# Reshaping a minibinder against a RelE/ParE family toxin

The starting design was an 82-residue, three-helix minibinder aimed at a type II toxin-antitoxin system RelE/ParE family toxin from an unclassified Flavobacterium.

Target sequence: MRYKSFIENLAKEDLREAVKWYDLQQIGLGKKFLATVKKTINQLKSYPDIAQIRYYEVHTAVMEVYPYLIHYYVDPAIKTIIIIGILHTSRDTSIWDKRK

Starting design: MRILSPAERFSIRFQALEARAYIRMLRRQRGSADPERIERLLSAAERYARALERLYRTSGDASREWRDYRRAREELERALSE

The predicted pose of the binder on its target:
């Protein structure tokens, strides 16, 4: 069953920022990055649970070529994947990590 | 004057994602064993997430937003330890 996708506003901003950054590196590279994001999201719509859950109920999907993760959760009641972030793979310590 | 560095901005963005995920988890647990604790945690976590998101979106001097974030973080840490 193919799911729908919904991209939250802050995730749209993440995407805009990344596209702008890649275009500053090389004209046209932002478009290639965007195409890879769309390809990854399309794969997740067919296989919503394929990416590992990394925190609480949030999955992180690895993008091809680019060092980015797509953060999403799955809402089965409305058959939708909810894209909440598109972030570079770097990470700092958080409040939640202290409880490990 | 407090300007967010790129590294701080990324960390704040990720912390906001984690806080929102925690809030979604807590909302699914409403009606379980300790409703007063769940509501206290939700209240603190929502204030924390909002403070993170305001800080993330601030351009220029973020001194007030940084103080609000620290206060909200301390409140959540206290609620988590109770």
């Amino acid at each position: 069953m193919r799911y729908k996708s919904f991209i939250e506003n802050l995730a749209k901003e993440d995407l805009r920022e990344a596209v702008k950054w890649y275009d500053l590196q090389q004209i046209g590279l932002g478009k290639k990055f965007l195409a890879t994001v769309k390809k990854t999201i399309n794969q997740l719509k067919s296989y919503p649970d394929i990416a590992q859950i990394r925190y609480y109920e949030v999955h992180t999907a690895v993008m091809e070529v680019y060092p980015y993760l797509i953060h999403y959760y799955v809402d089965p009641a409305i058959k939708t994947i909810i894209i909440i972030g598109i972030l570079h793979t770097s990470r700092d310590t958080s409040i939640w990590d202290k409880r490990k | 004057m407090r300007i967010l560095s790129p590294a701080e901005r990324f960390s704040i963005r990720f912390q906001a994602l984690e806080a929102r995920a925690y809030i979604r988890m807590l909302r699914r647990q409403r009606g379980s064993a300790d409703p007063e604790r769940i509501e206290r945690l939700l209240s603190a976590a929502e204030r924390y997430a909002r403070a993170l998101e305001r800080l993330y979106r601030t351009s220029g001097d973020a001194s007030r937003e940084w103080r609000d974030y620290r206060r909200a973080r301390e409140e959540l840490e206290r609620a988590l330890s109770e």

The binder's first helix lay across the target's strands around H71, Y73, I84 and L87. One end met the target helix carrying L10, D14 and E17, and the other met the loop from Y55 to E57. The binder's second and third helices added contacts around the edges, including target L10, I95 and W96.

All structures and effects described here come from computer predictions of the interface, not from measurements. Each mutant was built on and compared with the template, meaning the best design up to that point. Substitutions always refer to the binder.

## R24H

Binder R24, on the first helix, rested against target Y73. Bearing the R24H substitution, the binder was predicted to bind much less strongly, and the model could not place it reliably. Histidine is shorter than arginine and mostly uncharged, so lost reach or charge may have mattered.

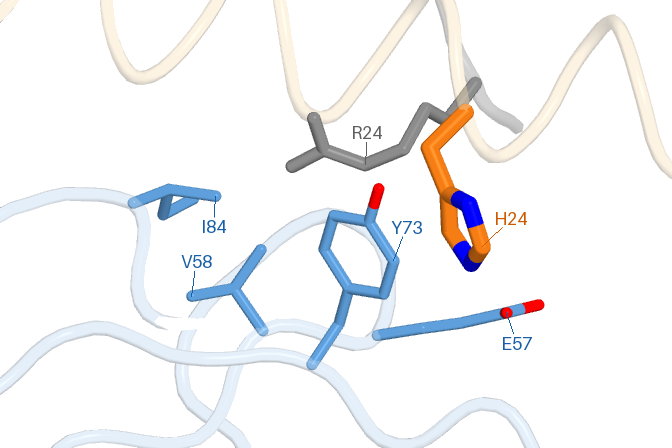
R24H near target E57, V58, Y73 and I84, with the old side chain in gray, the new one in orange and target residues in blue. The close-ups each come from a single predicted structure, whose polar contacts are dashed; some don't hold up in repeat predictions, and the text doesn't count them.

## R28K

Binder R28, further along that helix, formed a salt bridge with target E57. With R28K, predicted binding stayed put. Lysine kept the bridge, suggesting that either positive side chain could serve here. The template was unchanged.

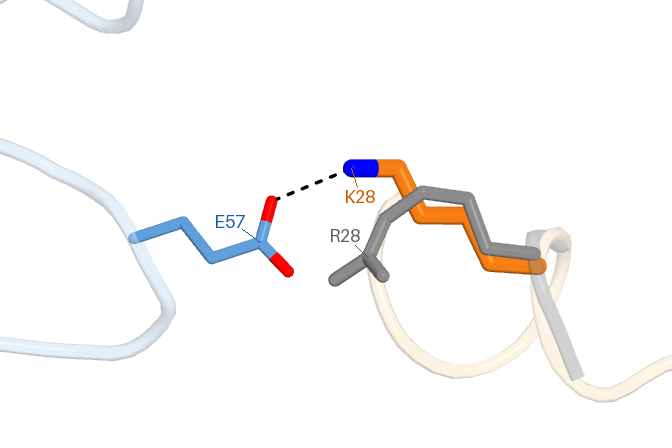
R28K beside target E57.

## R24Y

This mutant put tyrosine in place of the arginine touching target Y73. Following R24Y, the modelled complex was far less stable, with no dependable binding position. A rigid aromatic ring was apparently a poor stand-in for a flexible, charged chain.

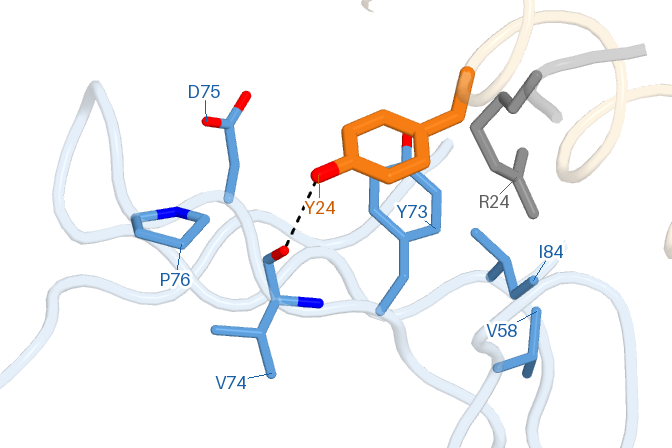
R24Y with target V58, Y73, D75 and I84.

## R13Y

Binder R13, on the first helix, formed a salt bridge with target D14, hydrogen-bonded to the backbone of target L10 and I84, and lay against L10 and L87. With R13Y, binding was expected to be much poorer. No trustworthy arrangement emerged, plausibly because tyrosine can neither supply the charge nor donate several hydrogen bonds at once.

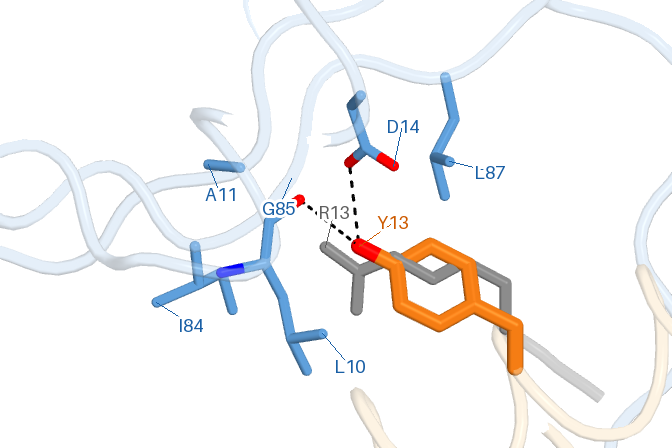
R13Y among target L10, D14, I84 and L87.

## M1Q, M25S, R28K and R57K

Binder M1 had no consistent partner, M25 touched target Y56, R28 paired with target E57, and R57, on the second helix, paired with target E13. The computed verdict on these substitutions was improved binding, and the mutant became the template.

Q1 remained free, S25 still touched target Y56, and K28 both bridged to E57 and nestled against it. K57 gave up its salt bridge and only grazed target L10, while binder F10 lost contact with target H88. These contacts do not explain the gain. R28K alone had been neutral, and the other substitutions were not separated.

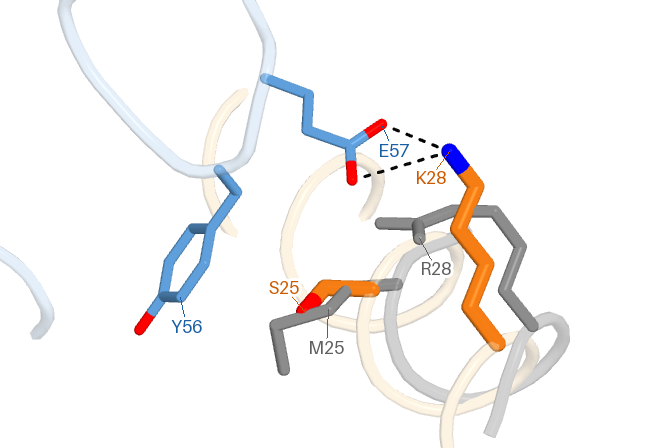
R28K and M25S beside target Y56 and E57.

## R13Y on the updated template

Binder R13 still tied together target D14, L10, I84 and L87. Bearing R13Y, this binder was predicted to bind far less strongly. Its placement was again unreliable, so the changes elsewhere did not seem to have eased the need for arginine's polar network.

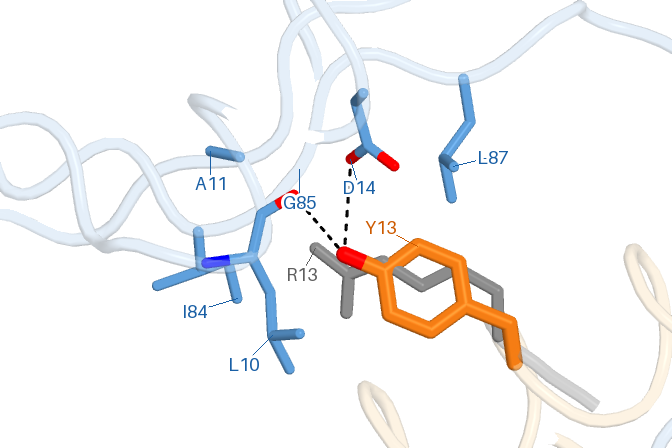
R13Y with target L10, D14, I84 and L87.

## L17A, R24P, Y48V and L80E

On the binder's first helix, L17 sat against target H71, I84 and L87, and R24 against Y73. On the other helices, Y48 touched target I95 and W96, and L80 touched R99. With all four replaced, predicted binding dropped sharply, and no credible complex was found. Alanine removes most of a hydrophobic side chain and proline disrupts helices, but the blame cannot be assigned to one substitution.

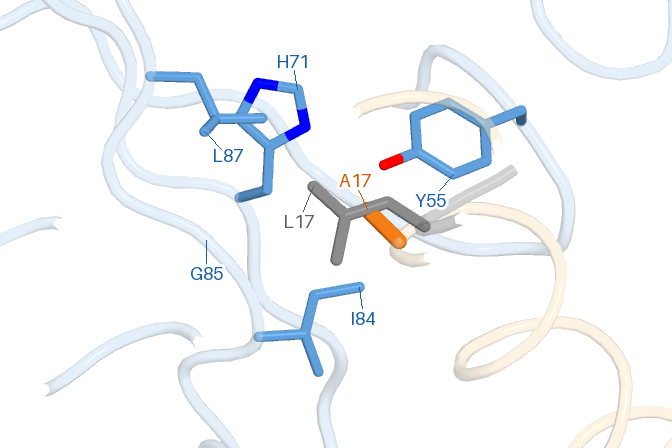
L17A facing target Y55, H71, I84 and L87.

## F10Y and R24H

In this template, binder F10 had no lasting target contact, while R24 touched target Y73. Following F10Y and R24H, the modelled complex was much less stable and its geometry uncertain. R24H alone had done similar harm to the starting design, so this said little about F10Y.

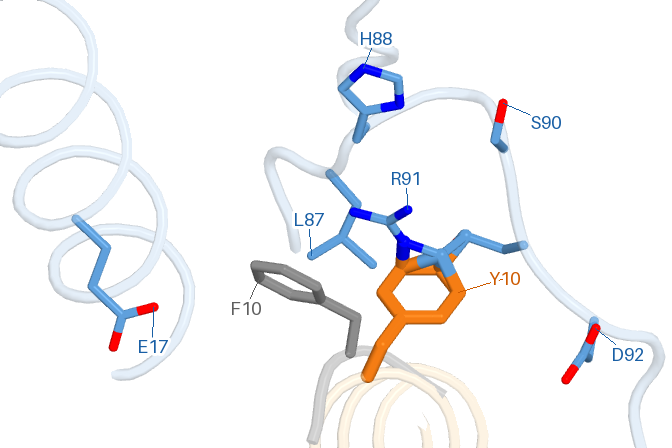
F10Y near target E17, L87, H88 and R91.

## R20K

Binder R20, on the first helix, had no regular partner on the target. With R20K, binding was expected to be comparable, and the template stayed. K20 brushed target L10 and binder F10 regained target H88, while binder Y56 lost target L10 and K28 fitted less closely against target E57. A swap that preserved charge at a loosely engaged position seemed to matter little.

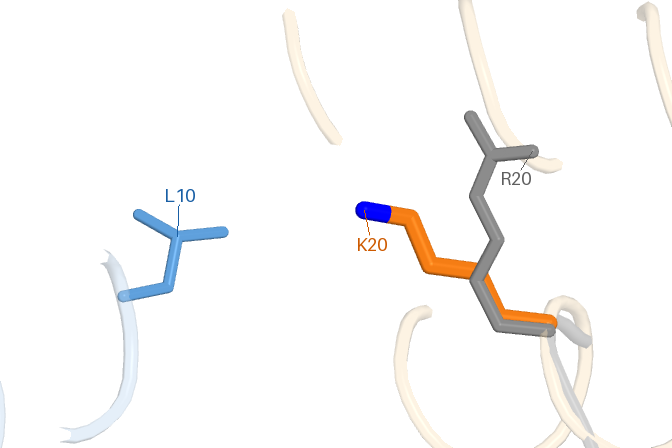
R20K near target L10.

## S11D and F14L

Binder S11 touched and hydrogen-bonded to target D92, and F14 lay against target H71, L87 and R91. The computed verdict on S11D with F14L was improved binding, and both entered the template.

D11 formed a salt bridge with target R99, and L14 met target W96. An unfavorable approach between binder E18 and target D97, both negative, disappeared, as did the contacts of binder R73 and E77 with target I95. Better charge matching near the target's C-terminal end may have helped, though neither substitution was tested alone.

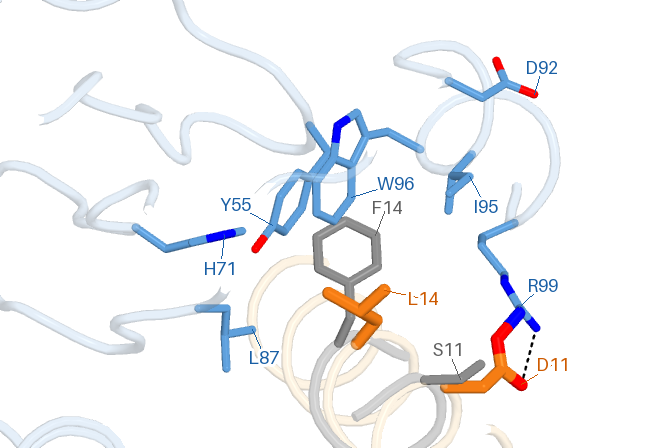
F14L and S11D with target H71, L87, D92, W96 and R99.

## A21G, R24F, S25V and Y56H

Binder A21 sat against target Y55 and Y56, R24 touched Y73, and S25 skimmed Y56. The binder's own Y56, on the second helix, touched target L10. Bearing these four substitutions, the binder was predicted to bind much less strongly.

G21 and H56 made only faint contacts. F24 touched target E57 and Y73, V25 touched Y56 and E57, and binder R20 and K57 gained salt bridges to target E8 and E13. Those additions did not compensate. Losing R24 was a plausible cause, as was placing a helix-weakening glycine in the interface.

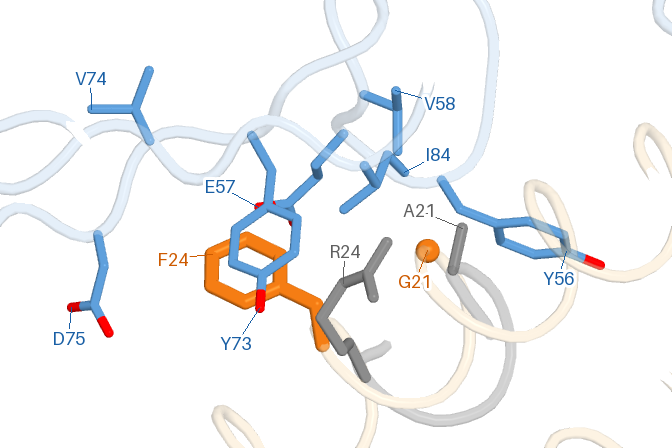
R24F and A21G near target Y56, E57, V58 and Y73.

## R13Q, L14W, E18Q and K57G

Binder R13 held its network around target D14, L14 touched target W96, E18 touched Y55, Y56 and R99, and K57 touched L10. With these substitutions, predicted binding fell steeply, and the binder could not be positioned with confidence. Glutamine cannot keep the salt bridge to D14, which fitted the R13Y results, although bulky W14 or the other changes could also have contributed.

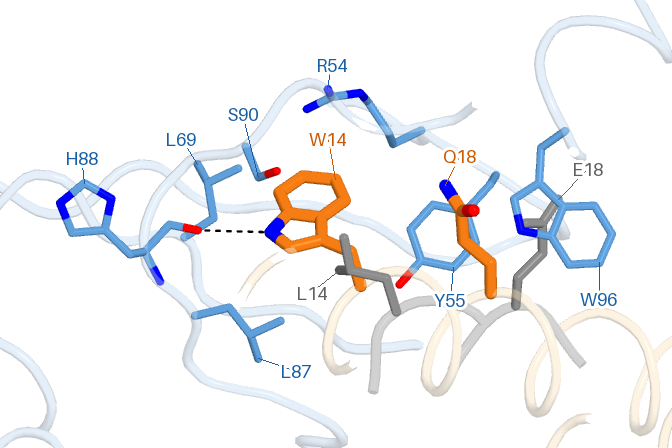
L14W and E18Q near target Y55, L87, H88 and W96.

## S63D and A79V

Binder S63 and A79, both on the third helix, had no persistent contact with the target. Following S63D and A79V, the modelled complex was about equally stable. Neither new side chain engaged the target, which probably explains the indifference, and neither was kept.

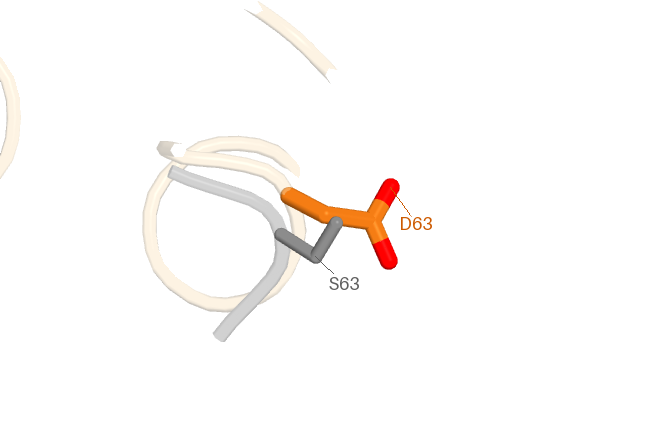
S63D, with no target residue close enough to be drawn.

## D11E, Q15Y, L17Y and R24Y

Binder D11 paired with target R99, Q15 also touched R99, L17 lay against H71 and I84, and R24 met Y73. With these four substitutions, binding was expected to be far poorer, and no reliable complex formed in the model. The new tyrosines may have crowded the first helix's binding face, but R24Y had already been very damaging alone.

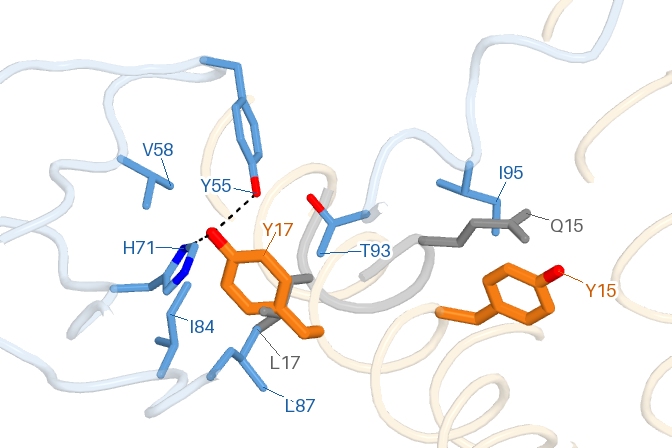
L17Y and Q15Y near target Y55, H71, I84 and I95.

## A16I

Binder A16, on the first helix, made no sustained contact with the target. The computed verdict on A16I was improved binding, and this mutant became the template. I16 reached target L10, and binder F10 gained contact with target L87. The larger hydrophobic side chain probably covered leucine surface that alanine was too short to reach.

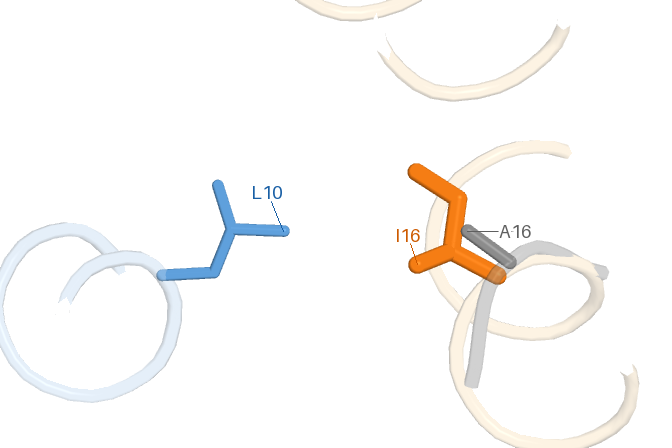
A16I beside target L10.

## F10Y and R24H on the I16 template

Binder F10 now rested against target L87 and H88, and R24 still touched Y73. Bearing F10Y and R24H, the binder was predicted to bind far less strongly. Y10 traded those contacts for a hydrogen bond to the backbone of target H88, and H24 still touched Y73. With R24H present, the effect of the tyrosine remained unclear.

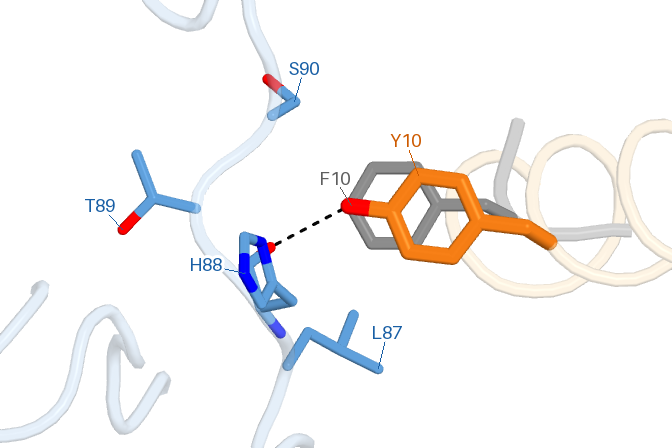
F10Y beside target L87, H88, T89 and S90.

## R24H and W66Q

Binder R24 touched target Y73, whereas W66, on the third helix, did not engage the target. With R24H and W66Q, predicted binding went down steeply. H24 kept the Y73 contact and Q66 found no partner. The substitution shared with earlier weak mutants, R24H, was the likelier cause.

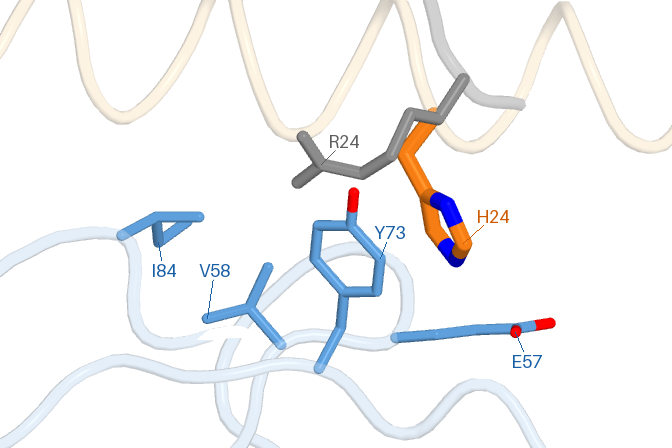
R24H with target E57, V58, Y73 and I84.

## R20K and S25V

Binder R20 lacked a stable partner, and S25 only lightly met target Y56. Following R20K and S25V, the modelled complex was about as stable as before, so the template stayed. V25 sat more fully against target Y56 and K20 grazed target L10. Extra contact at these positions apparently added little.

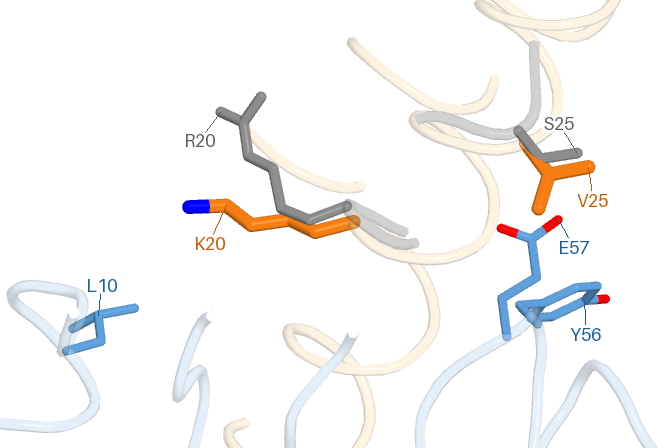
S25V and R20K with target L10, Y56 and E57.

## R24H on the I16 template

Here the only change was to binder R24, the neighbor of target Y73. With R24H alone, binding was expected to be much poorer. H24 still touched Y73, binder R20 gained a salt bridge to target E8, and S25 and K28 drew closer to target Y56 and E57, while F10 lost target L87.

The contacts do not account for so large a drop. Since histidine and tyrosine both did badly on their own, arginine's reach and positive charge near target E57 and D75 may have mattered, although R24 showed no salt bridge to either.

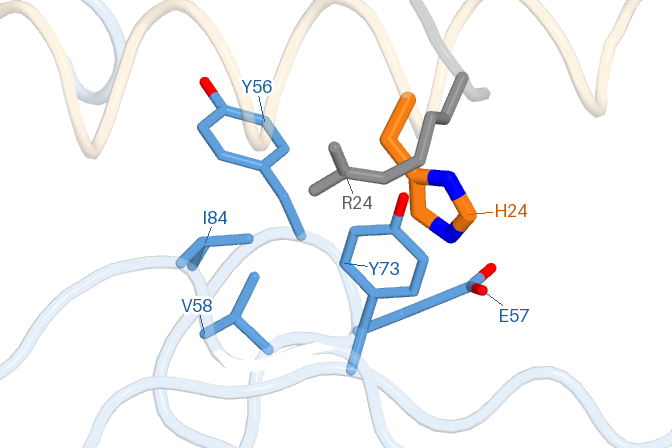
R24H among target Y56, E57, V58, Y73 and I84.

## The best design and what the target favors

The best design carried M1Q, S11D, F14L, A16I, M25S, R28K and R57K. It was predicted to bind far better than the starting design, with a confidently modelled interface.

Final design: QRILSPAERFDIRLQILEARAYIRSLRKQRGSADPERIERLLSAAERYARALERLYKTSGDASREWRDYRRAREELERALSE

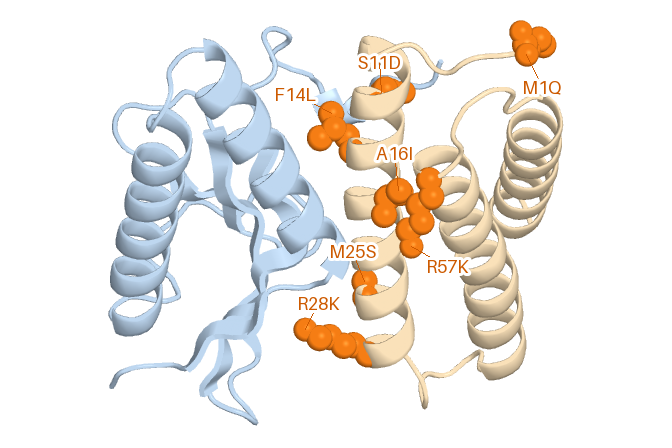
The whole final complex, with the target in pale blue, the binder in pale orange and side chains that differ from the start as orange spheres.

The predictions favor an interface carried by the binder's first helix. They favor arginine at position 13, pairing with target D14 and hydrogen-bonding to the backbone of I84, and arginine at position 24, against target Y73. Positive side chains also met acidic ones at either end: binder R9 with target E17, and lysine or arginine at 28 with target E57.

Between these, the favored surface is hydrophobic. Isoleucine at 16, against target L10, was the one substitution to improve predicted binding on its own. Binder F10 covered target L87 and H88, L17 met Y55, H71 and I84, A21 and Y22 lined the loop at target Y56, and binder Y56 also touched L10. These residues are reasonable to retain, though none was changed in isolation. D11 and L14 were favored as a pair, even though neither held a steady contact in the final model.

Positions 20, 25, 63 and 79 tolerated the changes seen in the neutral mutants. Above all, the predictions argue against replacing R13 or R24 with uncharged or aromatic side chains, and they give no support to putting proline or glycine in the binding helix.